Scientist: The target is protein LSM12 from Saccharomyces cerevisiae.

Target sequence: SVSLEQTLGFRIKVTNVLDVVTEGRLYSFNSSNNTLTIQTTKKNQSPQNFKVIKCTFIKHLEVIGDKPSFNSFKKQQIKPSYVNVERVEKLLKESVIASKKKELLRGKGVSAEGQFIFDQIFKTIGDTKWVAKDIIILDDVKVQPPYKVEDIKVLHEGSNQSITLIQRIVERSWEQLEQDDGRKGG

Starting minibinder sequence: QSEEEEVVEVVKEVFRQLGELLSPRYRILRVERDEDLNRLDQVMEFGDLVVDAVADGENGSVDVSIRKRN

Here is the predicted structure of the unmutated complex.
């Protein structure tokens, strides 16, 4: 099951009983004193600001964020006149699962070309993920920086058909990138 | 409804946890309490960090600001 630890980091909007609105990322939830802690500043700011809110003072809570990839959020924001801890936990768990899937699709510290190659492979095959700076496909093939056709490596024996498809995707992706680089024939 | 007492206890817990995580050696730089406004402003220094906690009993909240001391 999804724990509260796994729901941390959601961007939320809290309206208290006096109609004061607080927005930020859920930093922690303390069930022993029934408080939420919201980080209202970005990670690299100074000072770092947090707001600790007693849950009994919360009138309304919304999970907010980037455009949702999953439509389940809309059903969870109907109308609380009361903080419902179980509903908050469910909403946060669903939203964290969606955010973690999205984070797995984005490479950390990879080139723009690398991310483009990943996205093209993912569109076709779907079972594609980042492990460090390597693109792993079907747990069977990896593509290492600089993500050229010759950088495709087989992790397990016997997967020749996946390699051919991946090679074609990588080749086509590089053709598109070179077109977009503004080097057009006449 | 001891809202002032509940918020003060939140401030005490914030600083207790910070003392355990950062440094048991600390200095209290400021404590200002306004019973009429149901507010507490407590500022403490833990090594190179300055933590300012402002409790607001009417809102049931504590604003915490953490910065590095220059």
């Amino acid at each position: 099951s999804v724990s509260l630890e796994q729901t941390l980091g959601f961007r939320i909007k809290v309206t208290n009983v006096l109609d004061v609105v607080t927005e930020g990322r859920l930093y922690s939830f303390n069930s022993s004193n029934n408080t939420l802690t919201i980080q209202t500043t970005k990670k690299n700011q100074s000072p770092q600001n947090f707001k600790v809110i007693k849950c009994t003072f919360i009138k309304h809570l919304e999970v907010i964020g980037d455009k949702p990839s999953f439509n389940s959020f809309k059903k969870q924001q109907i109308k609380p006149s009361y903080v419902n801890v179980e509903r908050v936990e469910k909403l946060l768990k669903e939203s964290v699962i969606a955010s973690k899937k999205k984070e797995l699709l984005r490479g950390k510290g990879v080139s723009a070309e690398g991310q483009f190659i990943f996205d093209q492979i993912f569109k076709t095959i779907g079972d594609t993920k980042w492990v460090a700076k390597d693109i792993i496909i079907l747990d069977d093939v990896k593509v290492q920086p600089p993500y050229k056709v010759e950088d495709i490596k087989v992790l397990h024996e016997g997967s020749n058909q996946s390699i051919t498809l991946i090679q074609r995707i990588v080749e086509r992706s590089w053709e598109q990138l070179e077109q977009d680089d503004g080097r057009k024939g006449g | 409804q001891s809202e002032e007492e509940e918020v003060v206890e939140v401030v005490k817990e914030v600083f207790r946890q910070l003392g355990e995580l950062l440094s048991p050696r600390y200095r209290i730089l400021r404590v200002e309490r306004d019973e009429d406004l149901n507010r507490l402003d407590q500022v403490m220094e833990f090594g190179d960090l300055v933590v300012d906690a402002v409790a607001d009993g009417e809102n049931g909240s504590v604003d915490v600001s953490i910065r590095k001391r220059n």

Colleague: All structures and outcomes here are computed predictions, with no binding measured.

Scientist: What does p.Val62Tyr do to the binder?

Colleague: Computed binding goes down. On binder strand 4, tyrosine keeps valine's backbone hydrogen bond to target Val52 and also rests against that residue. The binder shifts, however, suggesting that the ring is awkward to accommodate. The starting design remains the parent.

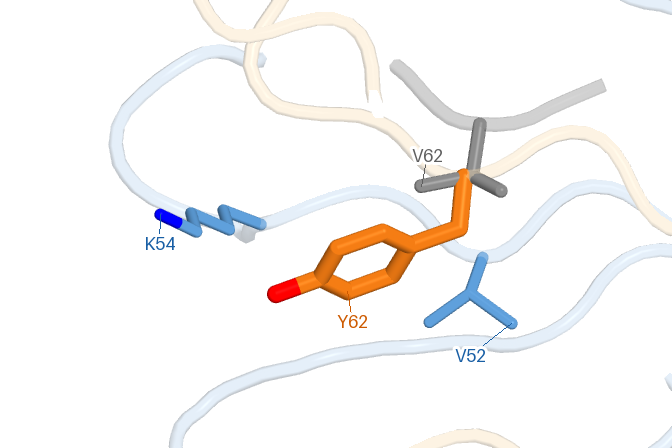
The p.Val62Tyr site, with the old side chain gray, the new one orange, and target Val52 and Lys54 blue. Each close-up shows one of several predicted models, with close polar atoms joined by dashes; the text follows the consensus of the predictions, so the two can differ.

Scientist: What about p.Glu45Ser/p.Gly60Asn/p.Ser61Glu?

Colleague: It underperforms in silico. Binder Asn60 meets target Phe57 but loses glycine's backbone bond to target Lys54. Binder Glu61 gains a salt bridge to target Lys51 while giving up target Ile53. Position 45 has no steady contact either way, and no single substitution can be blamed.

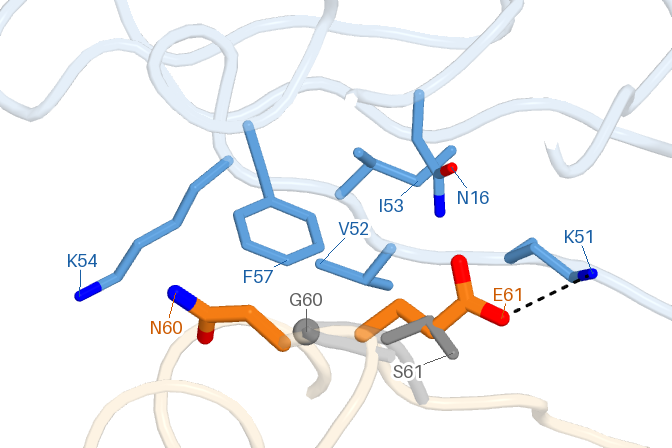
Substitutions p.Gly60Asn/p.Ser61Glu with target Lys51, Ile53, Lys54 and Phe57.

Scientist: And p.Ser61Thr?

Colleague: The predicted effect is strongly negative. Serine lies against target Lys51 and Ile53, whereas threonine keeps only the lysine, and binder Asp63 stops packing there. The extra methyl group may crowd the paired strands.

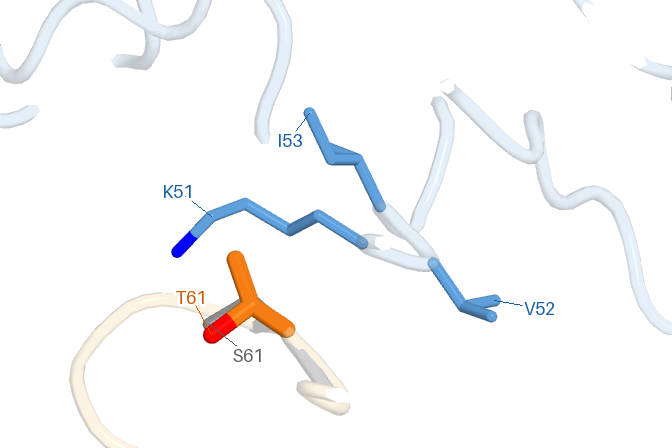
Substitution p.Ser61Thr with target Lys51, Val52 and Ile53.

Scientist: How does p.Asn59Tyr/p.Ser65Trp/p.Ile66Phe fare?

Colleague: The modelled interaction gets much weaker. In the parent, these positions hydrogen-bond to target Asn16, Asn49 and Gln48, respectively. Three aromatic replacements may be too bulky, but the variant cannot be placed reliably, so its contacts offer no explanation.

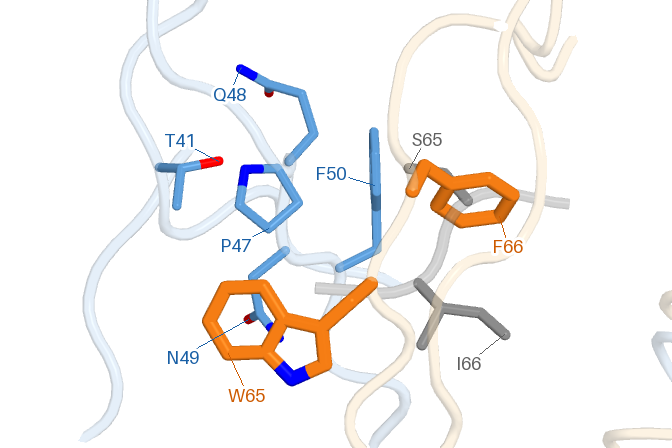
Substitutions p.Ser65Trp/p.Ile66Phe with target Gln48, Asn49 and Phe50.

Scientist: What happens with p.Glu13Asn/p.Gly60Gln?

Colleague: Computed binding is about unchanged, so the parent stays. Binder Gln60 preserves the backbone bond to target Lys54, adds another hydrogen bond to it and reaches target Phe57. Position 13 only grazes the target either way. The binder shifts and its Asp63 loses a salt bridge to target Lys51, perhaps offsetting the gains.

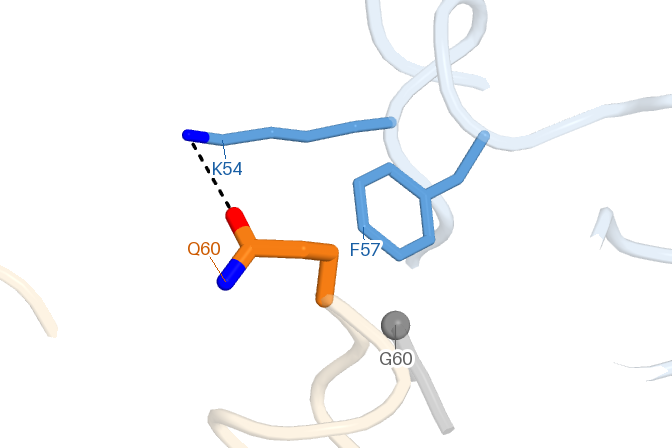
Substitution p.Gly60Gln with target Lys54 and Phe57.

Scientist: And p.Leu18Ala?

Colleague: It slightly outperforms the parent in silico and takes its place. Leucine, on helix 1, had no consistent partner, while alanine sits against target Tyr27. The smaller side chain may let the helix settle differently: binder Glu13 now hydrogen-bonds to target Asn30, and binder Gln17 meets target Ser28.

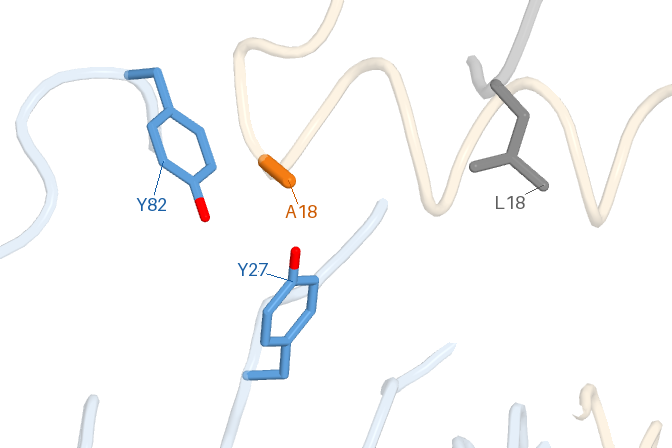
Substitution p.Leu18Ala with target Tyr27 and Tyr82.

Scientist: What does p.Val10Ile/p.Glu13Asp do?

Colleague: Computed binding goes up, and both substitutions carry forward. The partners are unchanged: binder position 10 touches target Val52, and position 13 hydrogen-bonds to target Asn30. A larger hydrophobic group and a shorter acid may fit more snugly, though their contributions cannot be separated.

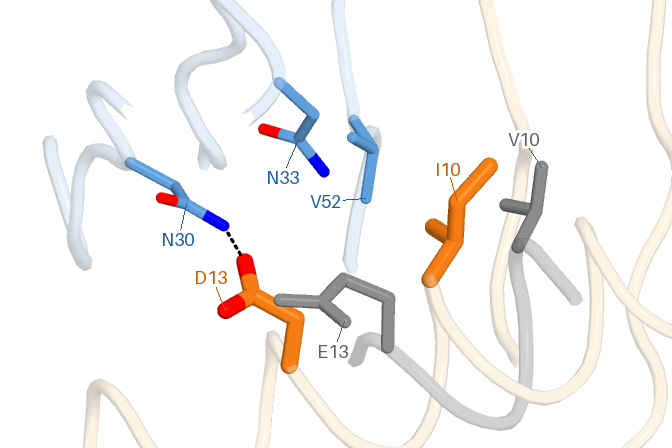
Substitutions p.Val10Ile/p.Glu13Asp with target Asn30, Asn33 and Val52.

Scientist: How about p.Ala18Leu/p.Asn59Leu?

Colleague: That is expected to hurt badly. Binder position 18 loses target Tyr27, and loop position 59 trades its hydrogen bond to target Asn16 for nonpolar contact with target Leu18. The binder moves, separating its Ile10 and Asp13 from their partners. Either substitution could contribute.

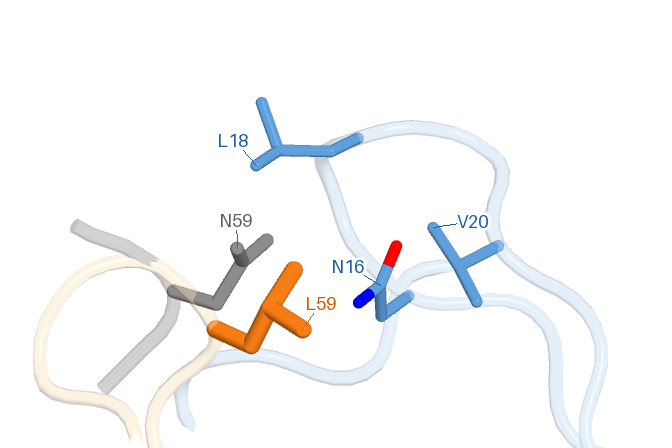
Substitution p.Asn59Leu with target Asn16, Leu18 and Val20.

Scientist: And p.Glu58Asn?

Colleague: The predicted effect is neutral, and it is not kept. Either loop residue only brushes target Leu18 and Phe57, so the charge seems to matter little.

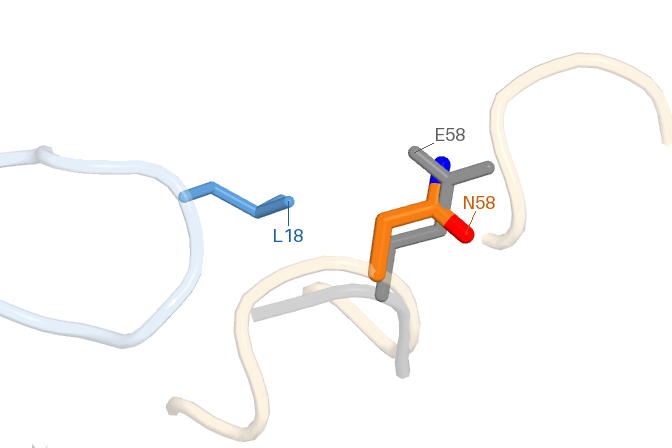
Substitution p.Glu58Asn with target Leu18.

Scientist: What comes of p.Lys68Arg?

Colleague: The modelled interaction holds level, leaving the parent in place. This strand 4 position stays positively charged, and neither side chain engages the target consistently.

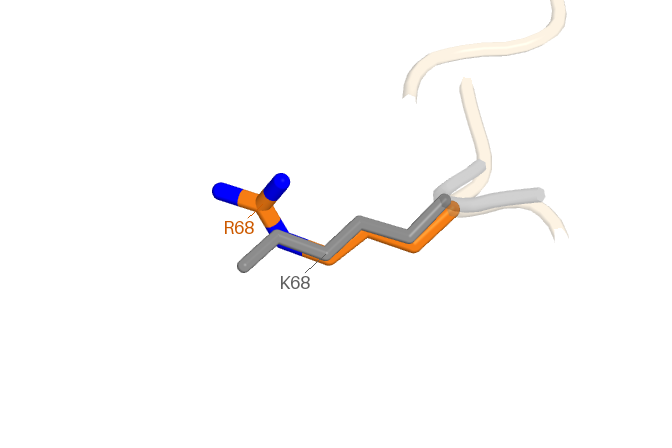
Substitution p.Lys68Arg, with no target residue near enough to draw.

Scientist: What about p.Asn59Asp?

Colleague: It roughly ties in silico and is not adopted. Aspartate, similar in shape to asparagine, keeps the hydrogen bond to target Asn16 and adds contact with target Phe57. Binder Gly60 and Ser61 lose their strand contacts, but gains elsewhere may compensate, including a salt bridge from binder Glu20 to target Lys75.

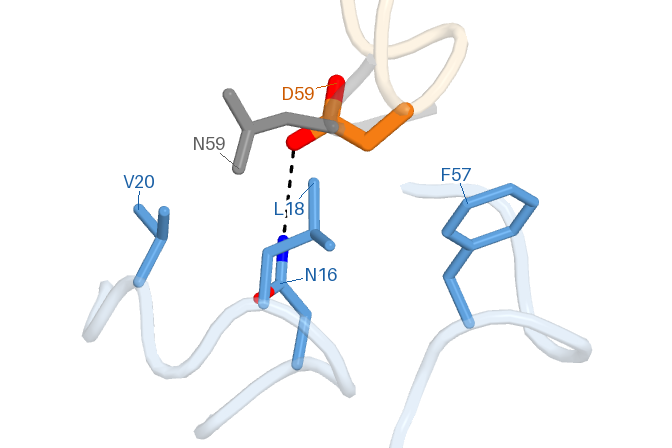
Substitution p.Asn59Asp with target Asn16, Leu18, Val20 and Phe57.

Scientist: And p.Gly60Leu?

Colleague: Computed binding goes down sharply. Leucine reaches target Leu18 and Phe57, but the backbone bond to target Lys54 disappears. As the binder shifts, its Ile10, Asp13 and Asn59 lose contacts too. Glutamine was tolerated here, so leucine's branching or hydrophobicity is a likelier cause than size alone.

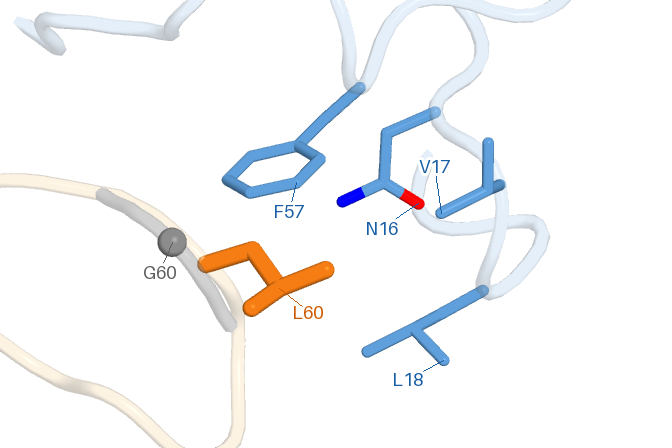
Substitution p.Gly60Leu with target Asn16, Leu18 and Phe57.

Scientist: How does the round with p.Ala18Leu/p.Asp36Tyr go?

Colleague: The predicted effect is negative. Alanine's packing against target Tyr27 gives way to glancing contacts, and the binder repositions. Loop position 36 has no steady partner before or after, which points toward the leucine without isolating it.

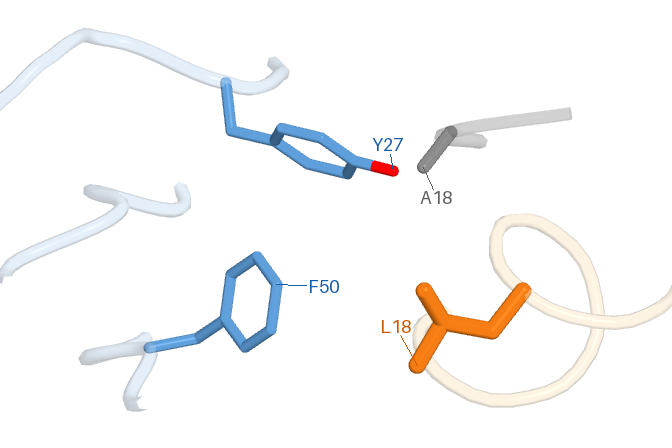
Substitution p.Ala18Leu with target Tyr27 and Phe50.

Scientist: What does p.Gly19Leu do?

Colleague: It underperforms by a wide margin in silico. Glycine had no lasting contact. Leucine finds target Val83, but the binder moves and its Ile10 leaves target Val52 for target Lys54. Glycine permits unusual backbone angles, which this loop after helix 1 may need.

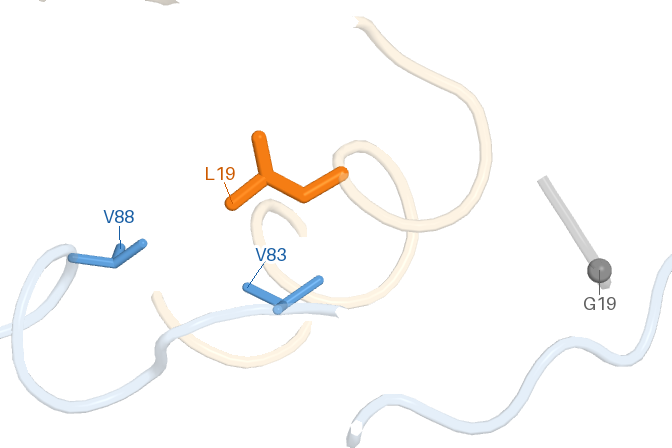
Substitution p.Gly19Leu with target Val83 and Val88.

Scientist: And p.Ala18Leu alone?

Colleague: The modelled interaction gets weaker. Leucine abandons target Tyr27 and merely skims target Pro80 and Val83, while binder Ile10 loses target Val52. This isolates the substitution and supports the idea that a small residue helps seat the helix.

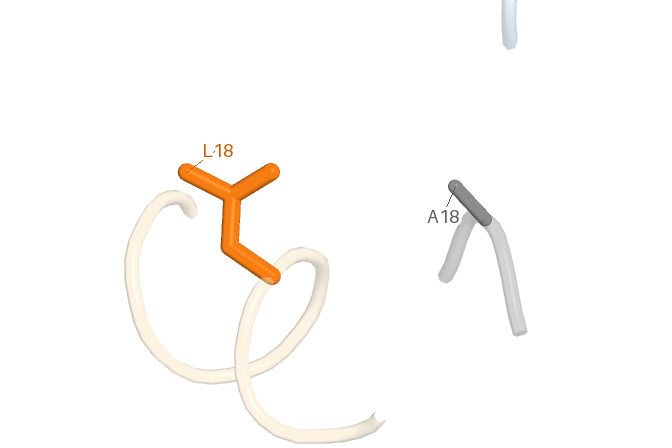
Substitution p.Ala18Leu, with no target residue within drawing range.

Scientist: What happens with p.Phe15Leu/p.Glu20Arg/p.Glu58Asn?

Colleague: The predicted effect is positive, and all three enter the parent. Binder Arg20, a long hydrogen-bond donor, reaches target Gln48, whereas glutamate had no stable partner. Position 15 still lacks steady contact, and position 58 remains peripheral. Since p.Glu58Asn alone was neutral, arginine is a plausible cause, but p.Phe15Leu could act indirectly.

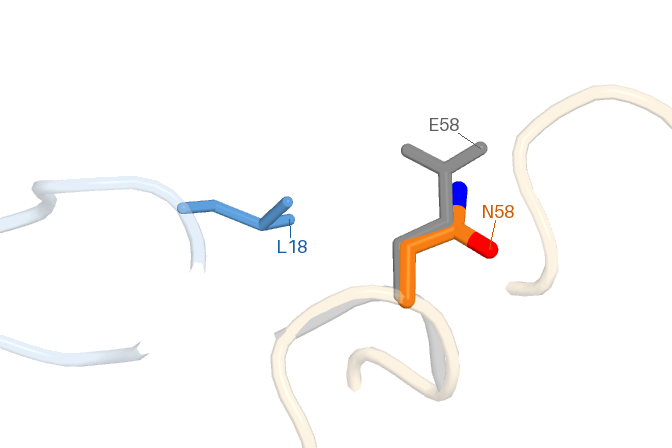
Substitution p.Glu58Asn with target Leu18.

Scientist: How about p.Gln17Ala/p.Ala18Val/p.Asn59Ile?

Colleague: Computed binding goes far down. Binder positions 17 and 18 both lose backbone hydrogen bonds to target Tyr27, with valine meeting target Phe50 instead. Binder Ile59 touches target Leu18 but forfeits the bond to target Asn16. Helix and loop change together, so the blame cannot be apportioned.

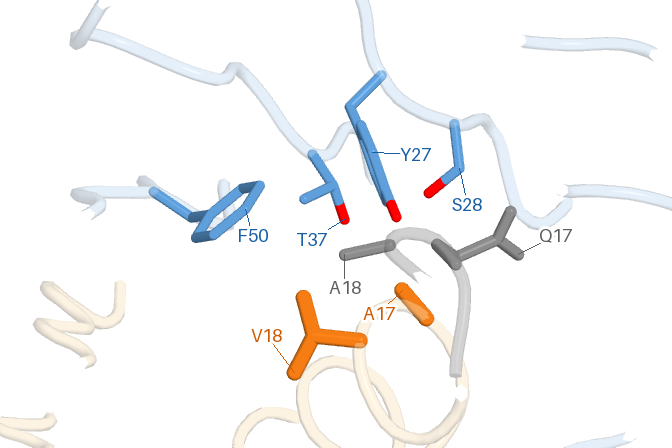
Substitutions p.Gln17Ala/p.Ala18Val with target Tyr27, Ser28 and Phe50.

Scientist: And p.Asn59Ile by itself?

Colleague: It is expected to hurt. Isoleucine lies against target Asn16 and Leu18, but its side chain cannot supply asparagine's hydrogen bond. Together with the tolerance for aspartate, this suggests that the site prefers a polar partner.

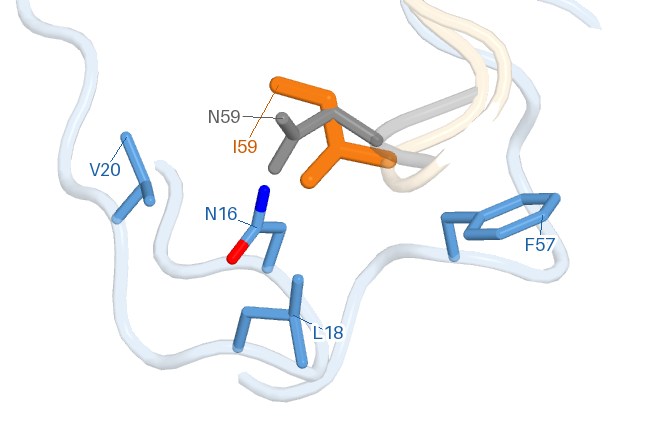
Substitution p.Asn59Ile with target Asn16, Leu18, Val20 and Phe57.

Scientist: What about p.Ala18Ser/p.Val62Ile/p.Arg67Ile?

Colleague: It underperforms the parent in silico. Binder Ser18 keeps the backbone bond to target Tyr27 and adds packing there. Binder Ile62 still pairs with target Val52, and binder Ile67 still touches target Pro47. The contacts do not explain the decline.

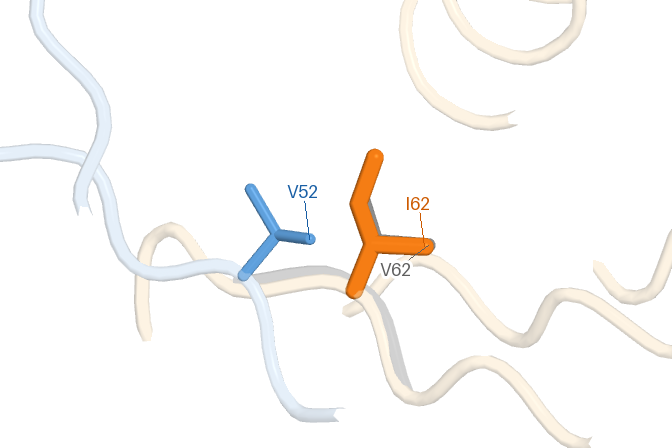
Substitution p.Val62Ile with target Val52.

Scientist: Which design is best overall?

Colleague: The one carrying p.Val10Ile/p.Glu13Asp/p.Phe15Leu/p.Leu18Ala/p.Glu20Arg/p.Glu58Asn. It far outperforms the start in silico, and its interface is predicted with confidence.

Its sequence: QSEEEEVVEIVKDVLRQAGRLLSPRYRILRVERDEDLNRLDQVMEFGDLVVDAVADGNNGSVDVSIRKRN

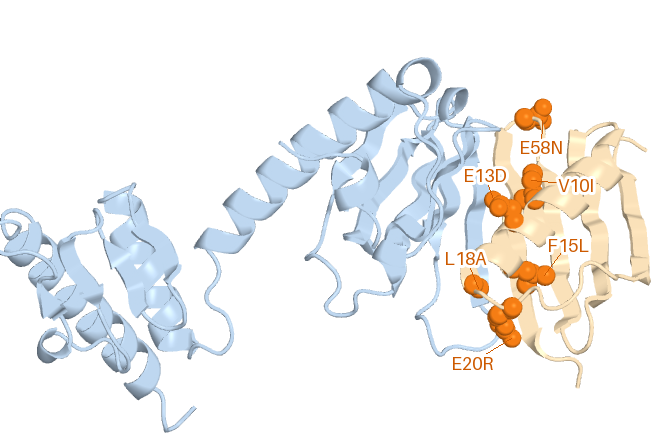
The whole final complex, with the target pale blue, the binder pale orange and side chains that differ from the start as orange spheres.

Scientist: So what does this target want from a binder?

Colleague: The predictions favor a paired strand supported by a helix. The backbones of binder Gly60, Val62, Val64 and Ile66 bond to target Lys54, Val52, Phe50 and Gln48, respectively. Between them, small Ser61 fits against target Lys51 and Ile53, acidic Asp63 pairs with that lysine, and polar Ser65 bonds to target Asn49.

On the binder's helix, they favor hydrophobic Ile10 and Val14 against target Val52 and Phe50, Asp13 bonding to target Asn30, and Gln17 with a small Ala18 beside target Tyr27. In its loops, they favor glycine at 19, asparagine or aspartate at 59 for target Asn16, and possibly arginine at 20 for target Gln48.

They argue against leucine at binder positions 18, 19 or 60, a hydrophobic residue at 59, threonine at 61 and tyrosine at 62. In these models, a new nonpolar contact seldom pays when it displaces the binder or costs an existing hydrogen bond.